Shaping a nanobody interface against FlgN

The starting design is a 124-residue nanobody modelled against the FlgN protein of Halodesulfovibrio. Its binding loops (CDRs) and one framework face lie across the target's helices and neighbouring loops.

Target sequence: MRVQPMDELITLLSKQAEQIEKLESHAATLAHDPQQIQRYRCILEEKARLLSGLAHLSQPITKKMPPEKATPVQHMLNRFSQSATTSMRIGSPFYMSALLYPQDHQPGQPNDLQLFIQQLKEQE

Starting nanobody: AVQLQASGGGFVQPGGSLRLSCAASGFTVSDAPFGWFRQAPGKEREFVSYINWDGSDTYYEDSVKGRFTISRDNSKNTVYLQMNSLRAEDTATYYCAALLSVRVGGLWREHPYWGQGTQVTVSS

Residues are numbered sequentially along each chain, not by an antibody scheme. Binder Phe37, Tyr50, Ala97 and Leu99 surround target Phe94. In CDR2, Asp57 forms a salt bridge with target Arg41, while in CDR3, Glu110 hydrogen-bonds to target Tyr40 and Ser97. All structures and effects on binding here are computational predictions, not measurements.

1. Ser101Ala, in CDR3, is predicted to leave binding essentially unchanged. Serine only grazes target Ala28, Ala31 and His32, and alanine grazes His32 alone, so the hydroxyl appears to contribute little. The starting design remains the current lead.

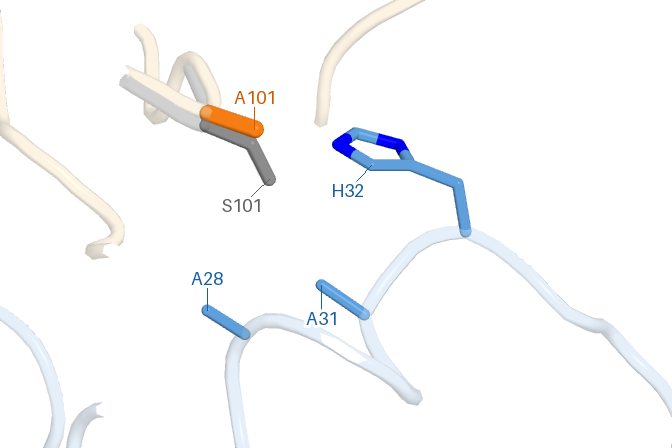
Ser101Ala beside target Ala28, Ala31 and His32, with the old side chain gray, the new one orange and target residues blue. The close-ups each come from a single predicted structure, whose polar contacts are dashed; the text goes by what most predictions agree on, which may be fewer bonds.

2. Gly35Tyr in CDR1 and Ala97Lys in CDR3 are together computed to be unfavorable. In the current lead, Gly35 brushes target Phe94 and Ala97 rests against it. This candidate cannot be placed reliably, so its contacts are unknown, but a bulky ring and a charge may be hard to accommodate beside that phenylalanine.

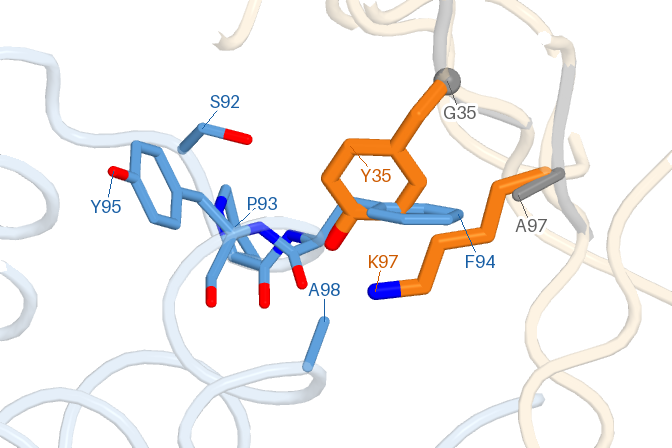
Gly35Tyr and Ala97Lys laid onto the earlier pose, near target Ser92, Pro93, Phe94, Tyr95 and Ala98.

3. Combining Pro33Ser, Tyr50Ile and Glu110Tyr, one in each CDR, gives a predicted loss. Pro33 lightly touches target His32 and Phe94, Tyr50 lies against Pro93 and Phe94, and Glu110 bonds to Tyr40 and Ser97. No dependable binding pose emerges for the candidate. Removing the aromatic packing or the carboxylate could be costly, but the effects cannot be separated.

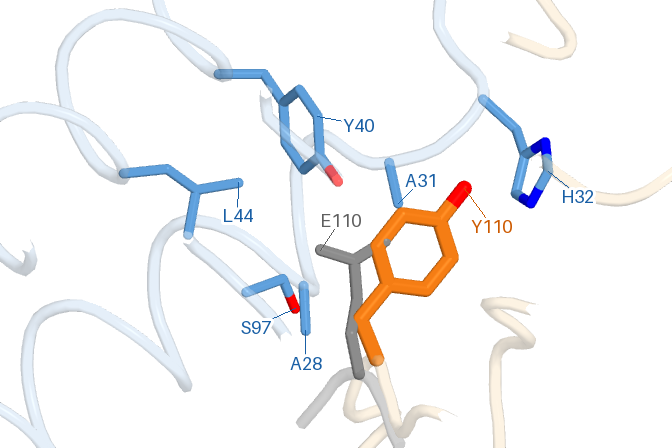
Glu110Tyr with target Ala28, Ala31, His32, Tyr40, Leu44 and Ser97.

4. Pro33Met in CDR1 with Leu107Lys in CDR3 is predicted to boost binding. Where proline made only glancing contact, methionine fits against target Tyr40, Pro93 and Phe94, while lysine gives up leucine's contact with target Ser25. Binder Trp53 gains packing, and the framework loses some contacts, including Glu44's salt bridge to target Arg79. A flexible, nonpolar chain filling space between aromatic rings is a plausible explanation, though methionine is not tested alone. This candidate becomes the current lead.

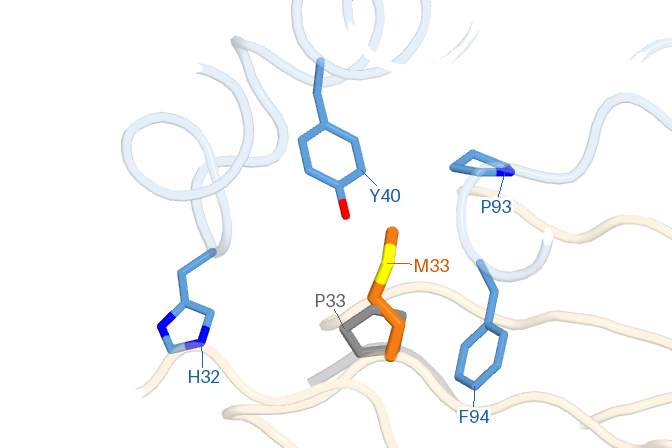
Pro33Met among target His32, Tyr40, Pro93 and Phe94.

5. The CDR3 pair Ser101His and Tyr113Met is predicted to diminish binding. Histidine goes beyond serine's light touch, bonding to the backbone of target Ala28 and resting on His32. Methionine loses tyrosine's faint contact with target Pro107, and binder Glu110 loses its bond to target Ser97. A new hydrogen bond need not improve the interface as a whole.

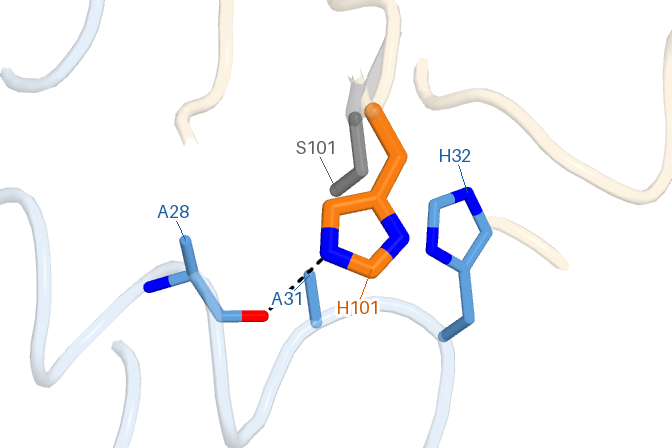
Ser101His next to target Ala28, Ala31 and His32.

6. His111Gln, in CDR3, brings a predicted gain. Glutamine keeps histidine's hydrogen bonds to the backbone and side chain of target His105 and still meets Pro107, but no longer packs against His105 or Gln106. Binder Tyr50 also leaves target Phe94. The gain belongs to this single replacement, although the contacts do not explain it. Gln111 joins the current lead.

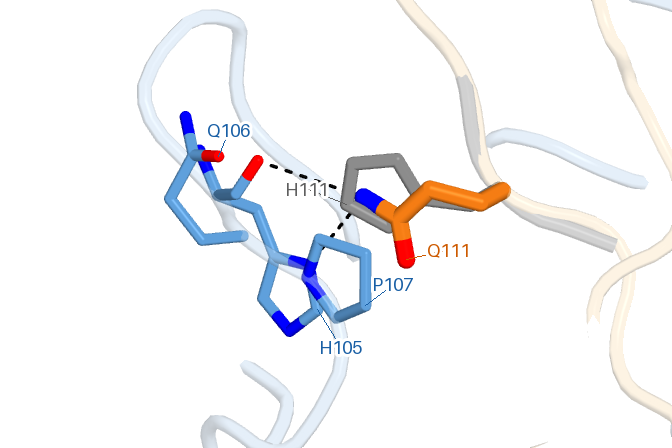
His111Gln alongside target His105, Gln106 and Pro107.

7. Tyr50Phe in CDR2 and Trp108Thr in CDR3 are computed to be unfavorable. In the current lead, Tyr50 hydrogen-bonds to target Arg41; phenylalanine, lacking the hydroxyl, keeps only the packing against Pro93. Threonine meets target Ala28, giving up tryptophan's contact with Thr29 and its backbone bond to Ser25. Packing on target Pro34 and Ile90 also thins. Either lost hydrogen bond may matter.

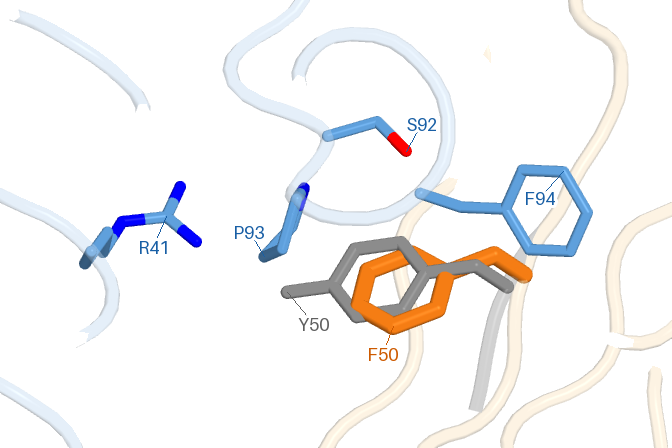
Tyr50Phe near target Arg41, Ser92, Pro93 and Phe94.

8. Leu99Ile, in CDR3, is computed to be about neutral. Isoleucine retains leucine's contacts with target Phe94 and Ser97 and adds Ala98. Binder Phe47 and Tyr50 gain contact with Phe94, while Glu110 loses its bond to Ser97, so the changes may offset each other. The current lead keeps leucine.

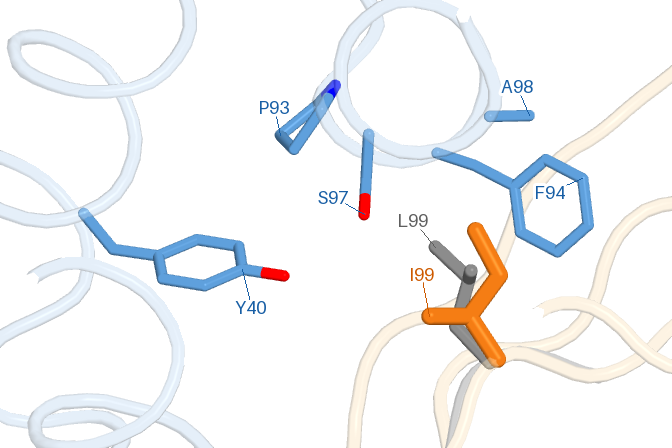
Leu99Ile with target Tyr40, Pro93, Phe94, Ser97 and Ala98.

9. Trp53Arg and Tyr59Ala in CDR2, with Ser101Ile in CDR3, are computed to be favorable. Tryptophan's broad footprint narrows to target Ala31 and His32, with arginine bonding to the Ala31 backbone. Position 59 trades target Ile90 for Ser92, and isoleucine replaces serine's bond to the target Ala28 backbone with packing on Ala28 and His32. Binder Glu44 regains its salt bridge. Nonpolar coverage at position 101 may help, but no replacement is isolated. All three enter the current lead.

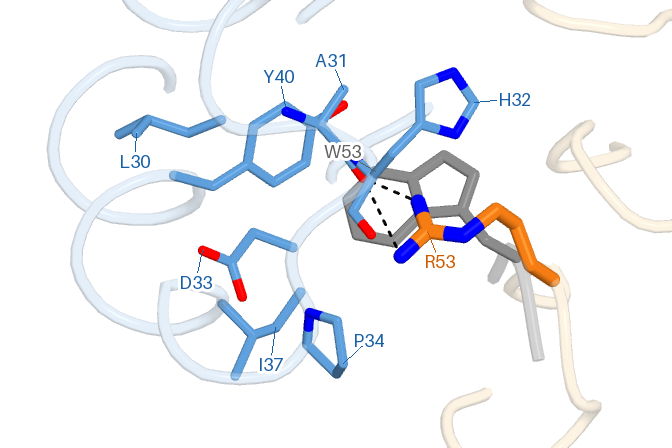
Trp53Arg beside target Ala31, His32, Asp33, Pro34, Ile37 and Tyr40.

10. With Leu99Glu and Tyr113Lys, both in CDR3, the result is a predicted loss. Glutamate still touches target Phe94 and now hydrogen-bonds to Ser97, while lysine loses tyrosine's slight contact with Pro107. Other contacts with target Ser25, His32 and Tyr101 disappear. Burying a carboxylate beside a phenyl ring probably costs more than the new bond repays.

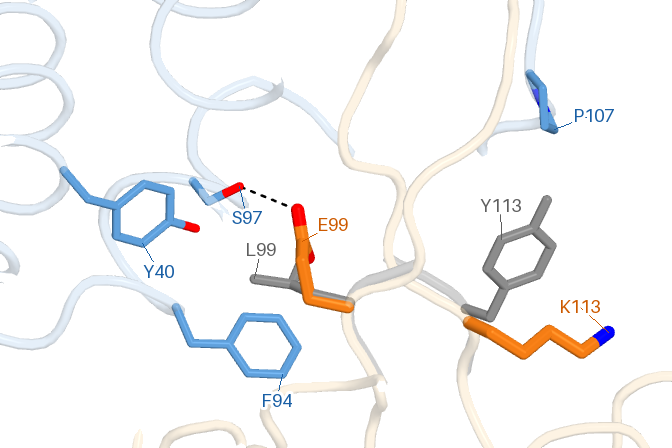
Leu99Glu and Tyr113Lys with target Tyr40, Phe94, Ser97 and Pro107.

11. Gly35Ile in CDR1 and Asp54Ser in CDR2 are predicted to boost binding. Glycine has no side chain to offer, whereas isoleucine presses against target Phe94 and Tyr95. Serine meets target Pro34, where aspartate had no stable partner. Binder Pro112 and Trp114 take over from Phe37 and Tyr50 around Phe94, and the Glu44 salt bridge goes again. Isoleucine plausibly fills a hydrophobic gap too small for tyrosine, though serine may contribute. Both are carried forward.

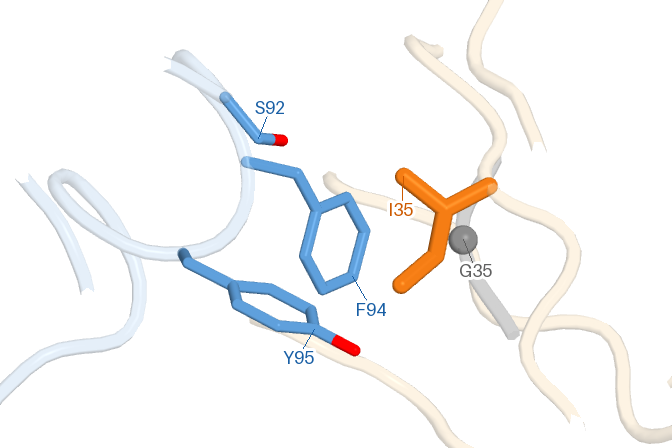
Gly35Ile near target Ser92, Phe94 and Tyr95.

12. Ala98Leu, in the binder's CDR3, produces a large predicted loss. Both residues merely skim target Phe94, so the contacts offer no explanation. The larger side chain may disturb the base of the loop, between Ala97 and Leu99, which both engage that ring.

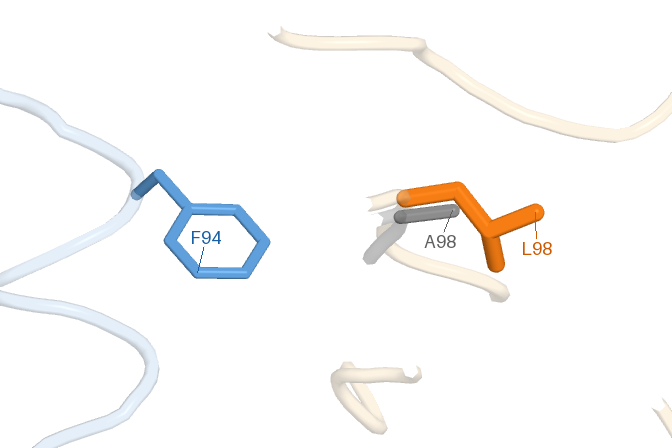
Binder Ala98Leu beside target Phe94.

13. Ser56Lys and Asp57Ser in CDR2, with Leu99Phe in CDR3, are predicted to diminish binding sharply. Neither new CDR2 residue holds a target contact, so Asp57's salt bridge to Arg41 and packing against Ile37 vanish. Phenylalanine keeps target Phe94 but loses Ser97, and binder Met33 shifts off target Tyr40 and Pro93. Both the missing charge pair and crowding by the ring are plausible causes.

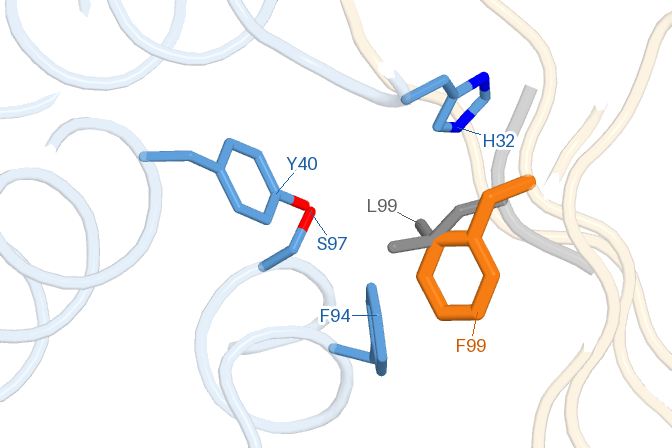
Leu99Phe among target His32, Tyr40, Phe94 and Ser97.

14. Arg53Trp and Gln111His, which restore starting residues in CDR2 and CDR3, are computed to be unfavorable. Tryptophan keeps target Ala31 and His32 and adds a backbone bond, while histidine keeps the bonds to target His105 and adds packing there. These contacts do not account for the result. It agrees with the earlier preference for Gln111, leaving Arg53's own value uncertain.

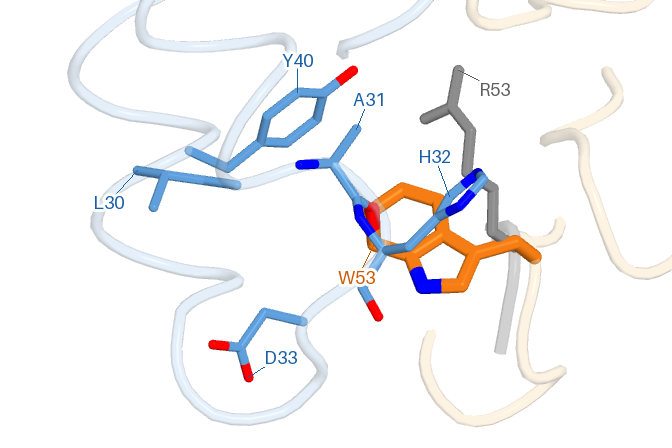
Arg53Trp near target Leu30, Ala31, His32, Asp33 and Tyr40.

15. Ile35Pro in CDR1, with Ile101Phe and Val104Ile in CDR3, is computed to be strongly unfavorable. Proline retains target Phe94 but loses Tyr95. Phe101 covers the same patch as isoleucine, and Ile104 firms up valine's light contact with target Pro107. Binder Arg53, Glu110 and Gln111 each lose a contact, suggesting that proline's backbone constraint or the added bulk displaces neighbours.

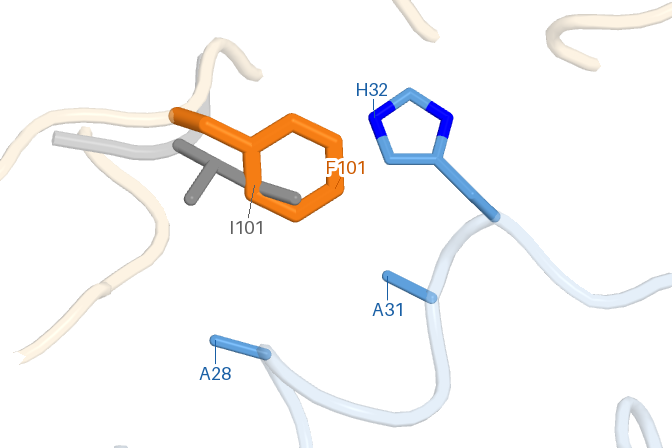
Ile101Phe next to target Ala28, Ala31 and His32.

The best design overall is candidate 11, with a confidently modelled interface and a large predicted gain over the start. It carries Pro33Met, Gly35Ile, Trp53Arg, Asp54Ser, Tyr59Ala, Ser101Ile, Leu107Lys and His111Gln.

Final nanobody: AVQLQASGGGFVQPGGSLRLSCAASGFTVSDAMFIWFRQAPGKEREFVSYINRSGSDTAYEDSVKGRFTISRDNSKNTVYLQMNSLRAEDTATYYCAALLIVRVGGKWREQPYWGQGTQVTVSS

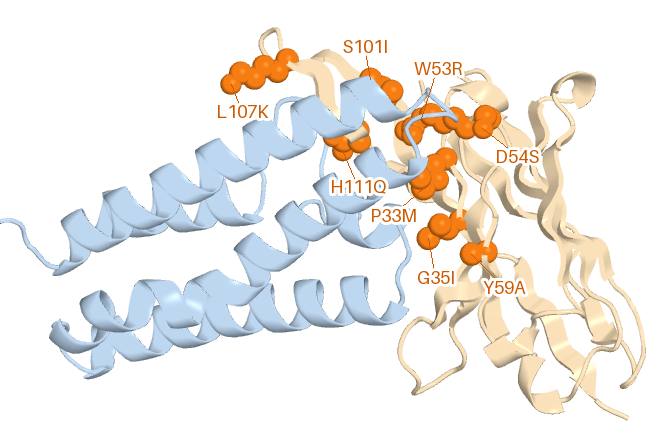
The whole final complex, with the target pale blue, the binder pale orange and side chains that differ from the start as orange spheres.

Against this target, the predictions favor a fitted hydrophobic enclosure around Phe94 and its neighbours Pro93 and Tyr95. On the binder, that means methionine at 33, isoleucine at 35, alanine at 97 and leucine or isoleucine at 99, supported by Phe47, Pro112 and Trp114. Ile101 and Arg53 cover a second patch around target His32.

They also favor keeping polar partners around this core: Asp57 and Tyr50 for target Arg41, Glu110 for target Tyr40 and Ser97, and Gln111 for target His105. Designs fare worse with leucine at binder position 98, a charge at 97 or 99, proline at 35, or aromatic rings at 35, 99 or 101. The preferences for Gln111 and Ala98, and the tolerance of Ile99, rest on single replacements; the others are inferred from contacts and combined changes.